A two-helix minibinder against a Pararhizobium outer membrane protein

The binder covers a stretch of β-strands on an outer membrane protein from an unclassified Pararhizobium. This surface is mostly hydrophobic, with aromatic and aliphatic side chains set among small alanines and glycines, and a few charged residues.

Target sequence: MFFRKMGFVGSALLLSGGLALAADLPQTVYVEPIEPAPLPPAGFYASLHAGYVMPGDVDGEIVFPAAPSTRNISVDVEDGYRFGGALGYDFNSMIGIEAEVSYFEMDVDSISVAGPAPGGVTAPTSGDASVLTLMGNVIVGQQYDRWRPYVGVGAGAARVDLDITIPALPNNLHDNDWAFAGQAFVGLDYSLTDTVSLGARYRYLHIASTDYADEAPDPVSIDSFGTHSIEAAVKVKFGG

Starting binder, 72 residues: SLDDMSDEEREKLAKEIAKFVKKNIRKMKKALKKAKADLEERIKNAPDGDDAFDKALLDHVKAALDILDALD

The two are predicted to dock like this:
């Protein structure tokens, strides 16, 4: 069972145009007759995804040590785009695990600081916030012919990197922090072949609070926030 | 629909997808390299060897870079 090897057909779809490392496609590992069409066996897979990211509200605080004061801030962040990939293992047709790396960027348009003055102060900004996530996911799905609805949850870490310029101030904000991240997603895969699937999913990602004190005279903290995304994916099975 | 596409149209789509994938792999590698450098500096400056969490993250980042290099 686990000692059978699949051919490298799935690898050829993603790699056929580019790699000098030819997979050893002549498969001589089938020494037994093909069994009647059972449910797909356990196996490894790789996937790529891309999507549209919609951030929720991004709020936080800035500390002015010289004043002294602490003021609420609100960051006006645009929608962004995500790209990522995963390597996973399906234990059976229902349950799998995967390790995921994903990256997205969101432009930052302005920062609003609550003031002692009425209405506070809003400063236009340029630059972006970028997020790199490193996640472990558990996925549960059910195969119905070529269709596979699924749900998943994951946990890991996010590196939030701020590269923001405020033209009204002499200092730029170029700093990063790591935070715990959790996510949930729901999706639908369609099997194009025995080894290649296309999918779509909705994802909610929650990123814990972050602090940016090392590079600025006035420390900034960002509260935990969430992002929503709608993604397309390609999944390729190999092994098994 | 995909059923109505000619072979020429399918080849053009495949080329555009490959270009998109290549561009975004480069962006991810750039972000991972930044994360690697950041973690290396944090480990170097860690007091009294208080660096176990950052070392675990660094190992994860290195593994991800190795995987992405294999896709090139």
């Amino acid at each position: 069972m686990f000692f059978r090897k699949m051919g490298f057909v799935g690898s050829a779809l993603l790699l056929s145009g580019g790699l000098a490392l030819a997979a050893d496609l002549p498969q001589t590992v089938y020494v037994e007759p093909i069994e009647p069409a059972p449910l797909p066996p356990a196996g490894f897979y790789a996937s790529l995804h891309a999507g549209y990211v919609m951030p929720g509200d991004v709020d936080g605080e800035i500390v002015f040590p010289a004043a002294p004061s602490t003021r609420n801030i609100s960051v006006d962040v645009e929608d962004g785009y995500r790209f990522g990939g995963a390597l996973g293992y399906d234990f059976n047709s229902m349950i799998g695990i995967e390790a995921e790396v994903s990256y997205f960027e969101m432009d930052v348009d302005s920062i609003s600081v609550a003031g002692p003055a009425p209405g506070g102060v809003t400063a236009p900004t340029s630059g972006d916030a970028s997020v790199l996530t490193l996640m472990g996911n558990v996925i549960v799905g059910q195969q119905y012919d070529r269709w596979r609805p699924y749900v998943g949850v994951g946990a890991g870490a996010a590196r939030v990197d701020l590269d923001i310029t405020i033209p009204a101030l002499p200092n730029n904000l170029h700093d990063n922090d790591w935070a715990f991240a959790g996510q949930a997603f729901v999706g639908l895969d369609y099997s194009l072949t025995d080894t290649v699937s296309l999918g779509a999913r909705y994802r909610y990602l929650h990123i814990a609070s972050t602090d940016y004190a090392d590079e600025a005279p006035d420390p900034v903290s960002i509260d935990s926030f969430g992002t929503h995304s709608i993604e397309a994916a390609v999944k390729v099975k190999f092994g098994g | 629909s995909l059923d109505d596409m000619s072979d020429e149209e399918r080849e053009k789509l495949a080329k555009e997808i490959a270009k998109f994938v290549k561009k975004n792999i480069r962006k991810m590698k750039k972000a991972l390299k930044k994360a690697k450098a950041d973690l290396e500096e944090r480990i170097k400056n860690a007091p009294d060897g208080d660096d176990a969490f950052d070392k675990a993250l660094l190992d994860h980042v290195k593994a991800a870079l190795d995987i992405l290099d294999a896709l090139d």

Every structure and every effect on binding described here is computed, not measured.

At the start, the binder's helix 1 lays Phe20, Val21, Asn24, Ile25 and Met28 across the target region around Leu48, Ala50 and Phe83. Further along, its Ala31 and Leu32 meet target Tyr103, Val101 and Leu132, its Ala35 and Leu39 touch target Trp178, and its Asp38 pairs with target Arg159. From helix 2, Leu57, His60 and Ile67 rest on target Trp178, Leu134 and Leu87, respectively. All swaps are in the binder, and each mutant is made from and compared with the incumbent, the best design so far.

D38Y is much less likely to bind, by the model. Binder Asp38 forms a salt bridge with target Arg159, which a neutral, bulky tyrosine cannot reproduce. The mutant has no reliable placement on the target, so blaming the lost charge or the added size is an inference.

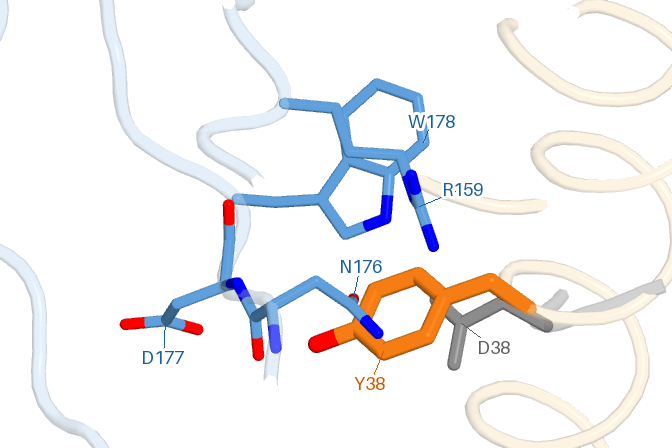
D38Y overlaid near target Arg159, Asn176, Asp177 and Trp178, with the old side chain gray, the new one orange and target residues blue. Throughout, dashed lines are the polar contacts of just the one model drawn; the text goes by what most predictions agree on, which may be fewer bonds.

F20L+L39V+L71M is predicted to bind far more weakly, and its position on the target becomes uncertain. Binder Phe20 lies on target Ala50 and binder Leu39 on target Trp178, while Leu71 has no lasting partner. Shrinking two contact residues plausibly loosens helix 1 at separate points, though the three swaps cannot be judged individually.

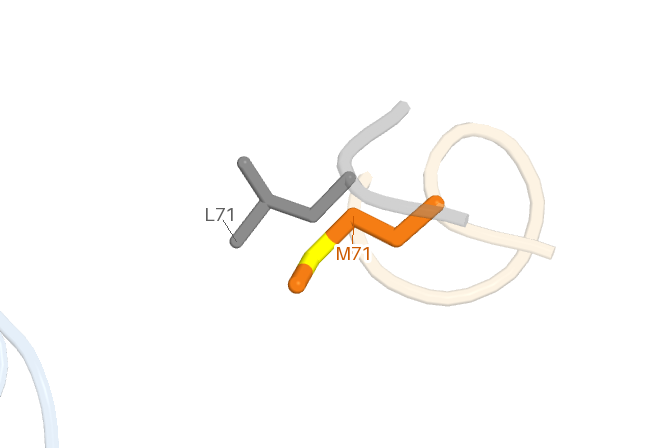
L71M in overlay, with no target residue near enough to draw.

D3A is expected to enhance affinity and becomes the incumbent. Neither aspartate nor alanine at this loop position near the binder's N terminus touches the target steadily. Far along the chain, binder Arg42 gains a contact with target Trp178. Any effect of removing the charge seems indirect, and the local contacts do not explain it.

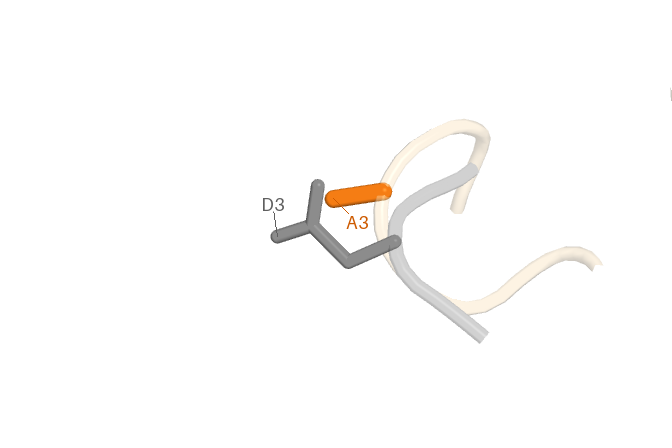
D3A in overlay, with no target residue in drawing range.

With M28K+D38E+A56G, the model finds binding much less likely and settles on no dependable arrangement. Binder Met28 spreads over target Phe83, Gly84, Val101 and Tyr103, an uninviting place for a lysine charge. Glutamate keeps the charge of binder Asp38 but may overreach its salt bridge to target Arg159 and hydrogen bond to Trp178. Binder Ala56 has no steady contact, but glycine tends to weaken helices. Any of the three could contribute.

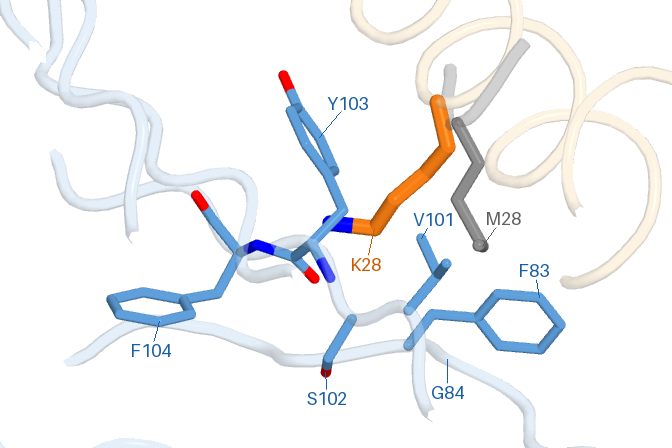
M28K overlaid among target Phe83, Gly84, Val101, Ser102, Tyr103 and Phe104.

A35S+R42M+A52K is predicted to destabilize the complex severely, leaving no trustworthy binding mode. Binder Ala35 and Arg42 both lean on target Trp178, and Ala52 has no regular partner. Methionine would relieve the like-charge encounter between binder Arg42 and target Arg4, which also touch, but serine brings a hydroxyl to a nonpolar contact. Disturbed packing around the tryptophan is one possible cause.

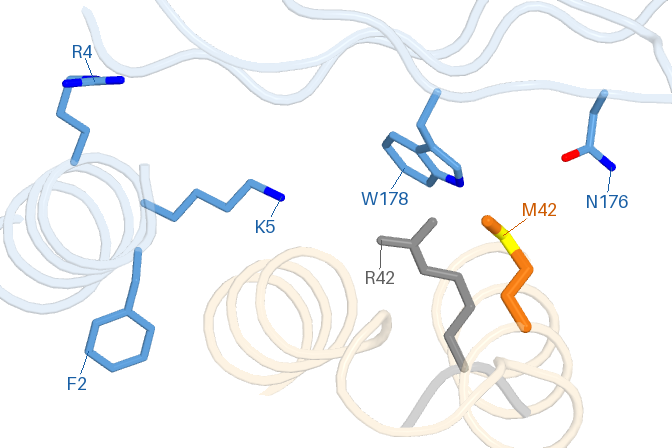
R42M beside target Phe2, Arg4, Lys5, Asn176 and Trp178.

N45Y leaves predicted affinity about where it is, so Asn45 stays. Neither side chain at this helix 1 position holds a contact with the target, and the ring apparently finds nothing useful to cover.

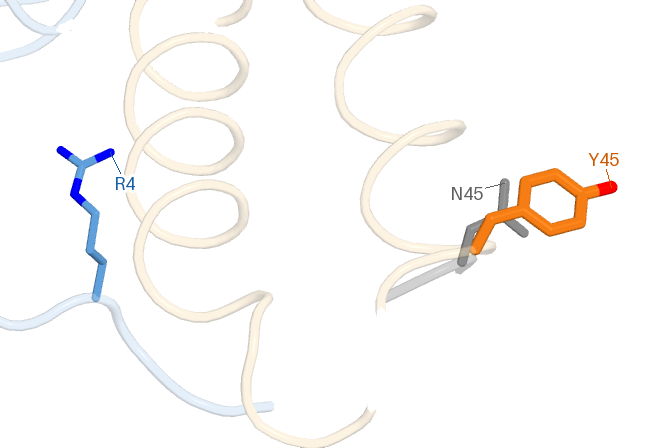
N45Y with target Arg4.

H60Y is predicted to bind more tightly and takes over as the incumbent. Binder His60, in helix 2, lies against target Ala99, Leu134 and Met135 and hydrogen bonds to the backbone of Glu100. Tyrosine keeps that bond and the packing on Ala99 and Leu134, reaches Val101, and exchanges the Met135 packing for a second backbone hydrogen bond. A longer ring with a polar tip seems to suit this mix of hydrophobic side chains and accessible backbone, even though binder Leu57 loses touch with target Leu134.

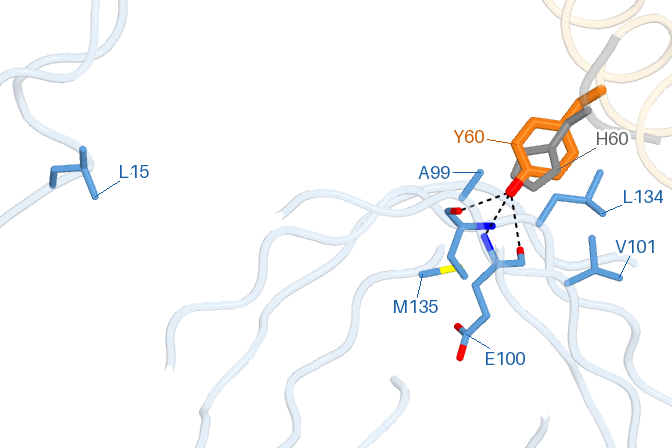
H60Y among target Leu15, Ala99, Glu100, Val101, Leu134 and Met135.

I25Y+A31I+I67F is expected to reduce affinity sharply. Binder Phe67 sits more fully on target Leu87 than isoleucine does, but the binder as a whole shifts. Position 25 leaves target Phe83, position 31 moves from target Tyr103 to Leu132, and binder Phe20 and Asn24 also come off Phe83, with Phe20 losing Ala50 too. New contacts from binder Leu2 to target Tyr190 and Leu198 do not compensate. The extra bulk probably prevents helix 1 from seating as before.

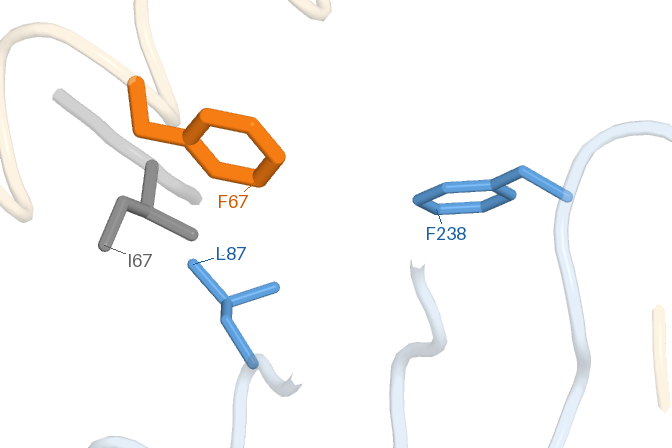
I67F in overlay near target Leu87 and Phe238.

F53W makes no real difference to predicted binding and is set aside. In helix 2, binder Phe53 rests on target Phe180, whereas tryptophan only grazes target Ala157. That ring-to-ring contact appears dispensable.

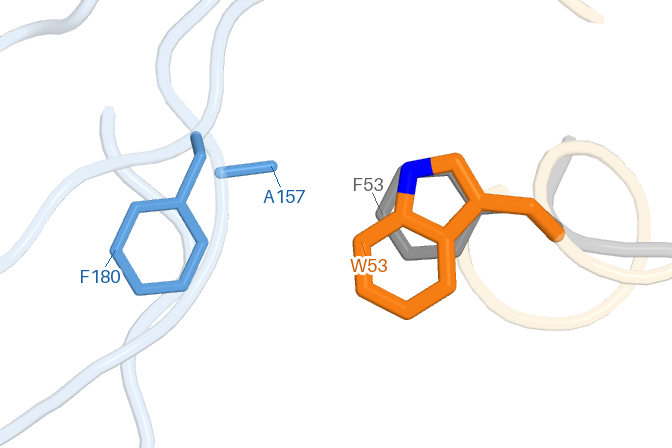
F53W next to target Ala157 and Phe180.

K33E is about as likely to bind as the incumbent, by the model, and is not kept. This helix 1 position has no stable target contact with either charge, which may be why the reversal is tolerated.

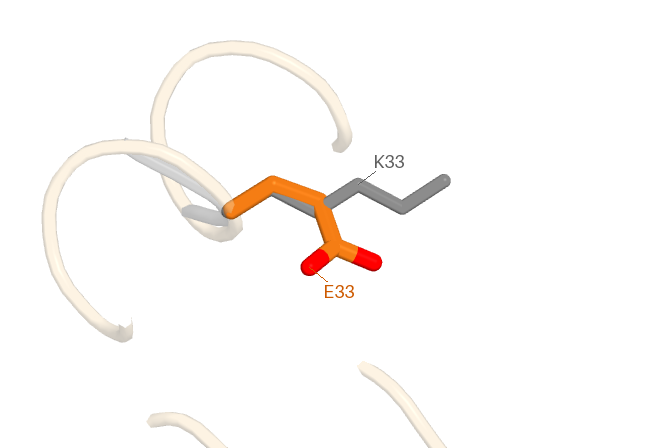
K33E, with no target residue close enough to show.

F53W+A56F+L68A is predicted to stabilize the complex, and all three swaps enter the incumbent. Binder Trp53 again gives up target Phe180 for a light touch on Ala157, and positions 56 and 68 have no steady contact before or after. Binder Asp38 moves its hydrogen bond from target Trp178 to Asn176, and binder Leu32 loses target Val101. Since F53W alone is neutral, the gain seems to need at least one of the other swaps. They may adjust how the helices sit, but the contacts give no clear explanation.

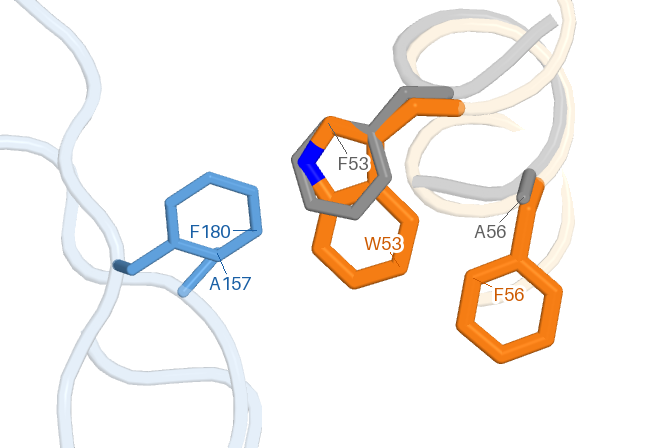
F53W and A56F with target Ala157 and Phe180.

I25V+L57Q+Y60V is predicted to bind much worse. Binder Val25 still meets target Phe83, but Gln57 merely brushes target Leu134, Ala157 and Trp178, which leucine covers in the incumbent. Val60 loses all of the tyrosine's packing and both backbone hydrogen bonds, and the bond from binder Asp38 to target Asn176 also disappears. The weakened hold of helix 2 is the likeliest cause, though its two swaps cannot be separated.

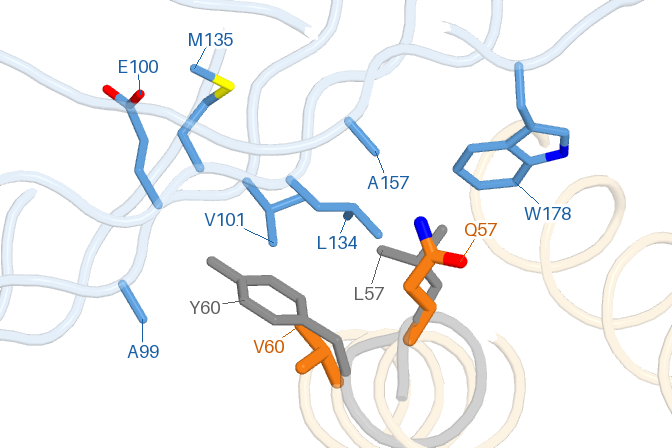
Y60V and L57Q against target Ala99, Glu100, Val101, Leu134, Met135, Ala157 and Trp178.

For A31I+K34W+D38F, the expected drop in affinity is large. The swaps remove two salt bridges, binder Lys34 to target Asp161 and binder Asp38 to target Arg159, along with the hydrogen bond to target Asn176. The binder adopts another orientation, with Ile31 on target Val101 instead of Tyr103, Trp34 on Leu132 and Phe38 on Trp178. As D38Y also suggests, aromatic packing seems a poor substitute for charge pairing that may keep helix 1 in register.

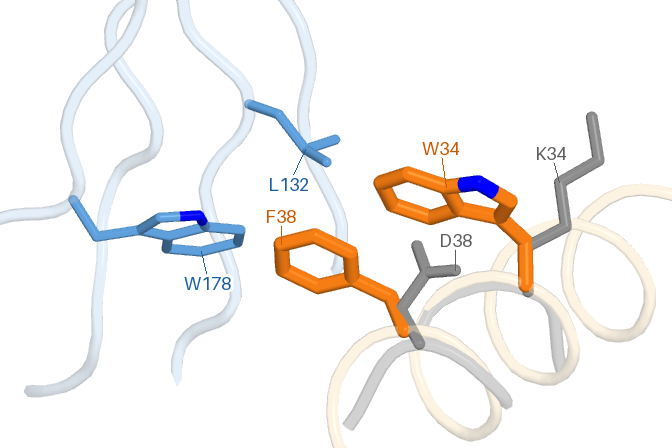
D38F and K34W in overlay with target Leu132 and Trp178.

L32H is predicted to destabilize the complex greatly. Binder Leu32 sits on target Leu132, while histidine meets target Val101 with the binder placed differently. This single swap suggests that a rigid, polar ring fits badly between helix 1 and these aliphatic side chains.

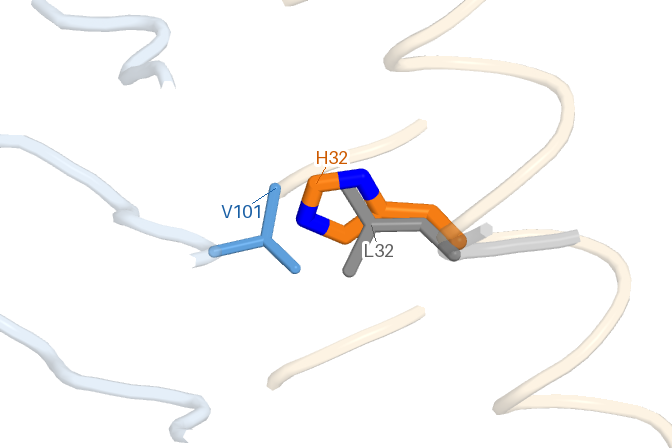
L32H in overlay with target Val101.

N24Y+K34Q+Y60E is far less likely to bind, by the model. Binder Tyr24 keeps target Phe83 and adds Tyr81, but Gln34 replaces the salt bridge to target Asp161 with glancing contacts there and at Arg159. Glu60 loses both backbone hydrogen bonds and hardly reaches target Leu134. Elsewhere, binder Lys27 pairs with target Glu105, Met28 gains Tyr103 and Ala35 moves from Trp178 to Arg159, while binder Phe20 and Leu57 lose target Phe83 and Ala157. Giving up the tyrosine at 60 and the lysine at 34 plausibly outweighs the new contacts.

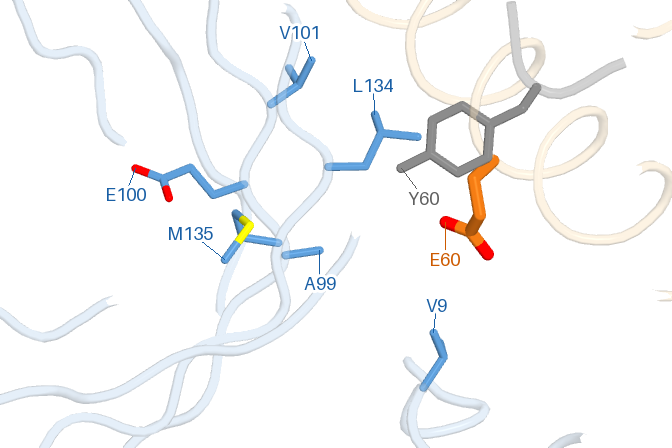
Y60E near target Val9, Ala99, Glu100, Val101, Leu134 and Met135.

A35M is predicted to bind far more weakly. Binder Ala35 fits against target Trp178, whereas methionine has no consistent contact and the binder lies differently. The space seems to suit only a small side chain. Serine is small too, and its earlier mutant could have suffered from the hydroxyl or from the accompanying swaps.

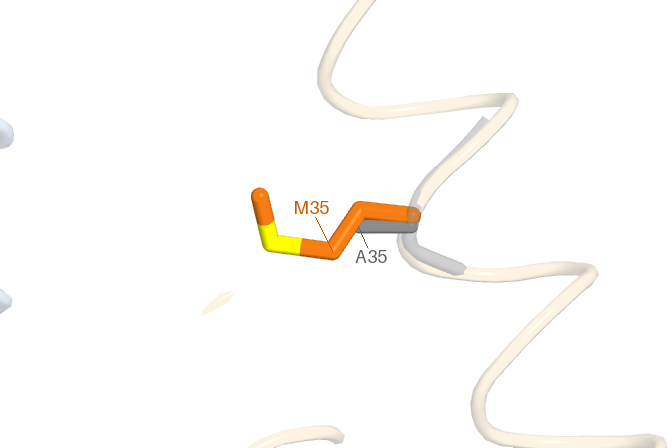
A35M in overlay, with no target residue near enough to appear.

L32M is predicted to bind about equally well, and Leu32 is retained. Binder Met32 keeps target Leu132 and adds Val101 without a clear benefit. Set beside histidine, it suggests that this position accepts a flexible, nonpolar chain of roughly leucine's size.

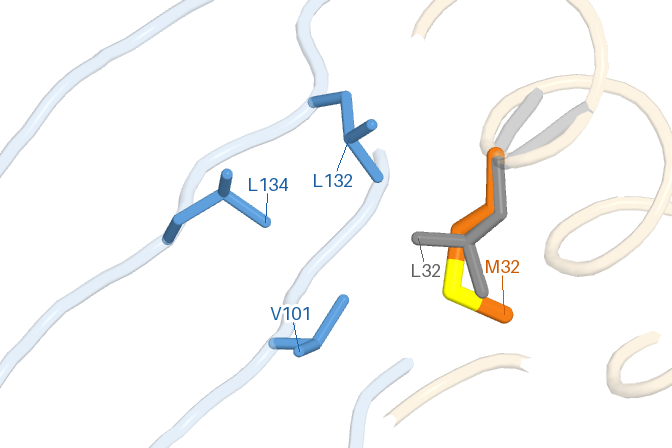
L32M with target Val101, Leu132 and Leu134.

V61T has little effect on expected affinity, and the incumbent stands. Binder Val61 in helix 2 presses on target Leu134, while the similarly shaped but more polar threonine only skims it. This contact appears secondary, perhaps because binder Leu57 and Tyr60 also cover that leucine.

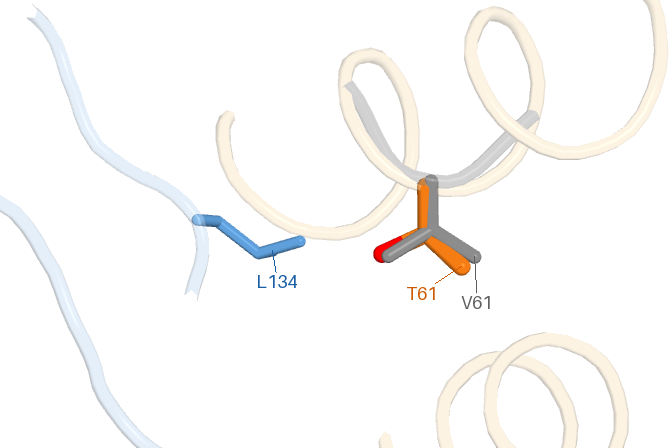
V61T beside target Leu134.

The best design overall is D3A+F53W+A56F+H60Y+L68A. It is predicted to bind much better than the starting binder, and its interface is modelled with confidence.

Final sequence: SLADMSDEEREKLAKEIAKFVKKNIRKMKKALKKAKADLEERIKNAPDGDDAWDKFLLDYVKAALDIADALD

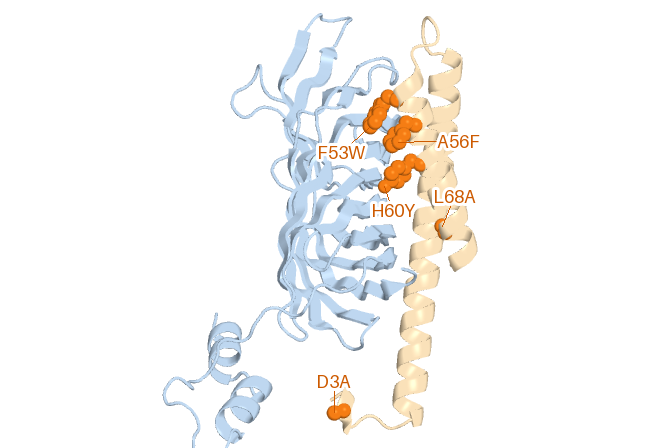
The final complex, with the target pale blue, the binder pale orange and side chains that differ from the start as orange spheres.

Against this target, the predictions favor close, mostly nonpolar packing along helix 1. Binder Phe20, Asn24, Ile25 and Met28 gather around target Phe83, although their importance is inferred only from combined swaps. Position 32 does best with leucine or methionine over target Leu132. Small alanines at 31 and 35 sit against target Tyr103 and Trp178, with the clearer evidence at 35, and binder Leu39 and Arg42 add to the cover on Trp178. At the charged patch, the model favors binder Asp38 opposite target Arg159 and Asn176 and, less certainly, binder Lys34 opposite target Asp161.

On helix 2, the favored residue at 60 is tyrosine, which packs on target Ala99, Val101 and Leu134 while hydrogen bonding to the backbone of Glu100 and Met135. Binder Leu57 supports it across target Leu134, Ala157 and Trp178, and binder Ile67 reaches target Leu87. Positions 33, 45, 53 and 61 tolerate the single swaps tried, and changes away from the contacts can help for reasons that remain unclear.

The predictions argue against bulk at 35, histidine at 32 and aromatic rings at 38. More tentatively, they disfavor enlarging 31, placing charged or polar side chains at 28 and 57, and shortening 60 to valine or glutamate. New contacts bring no predicted gain in these mutants when they come at the cost of the binder's established seat on the strands.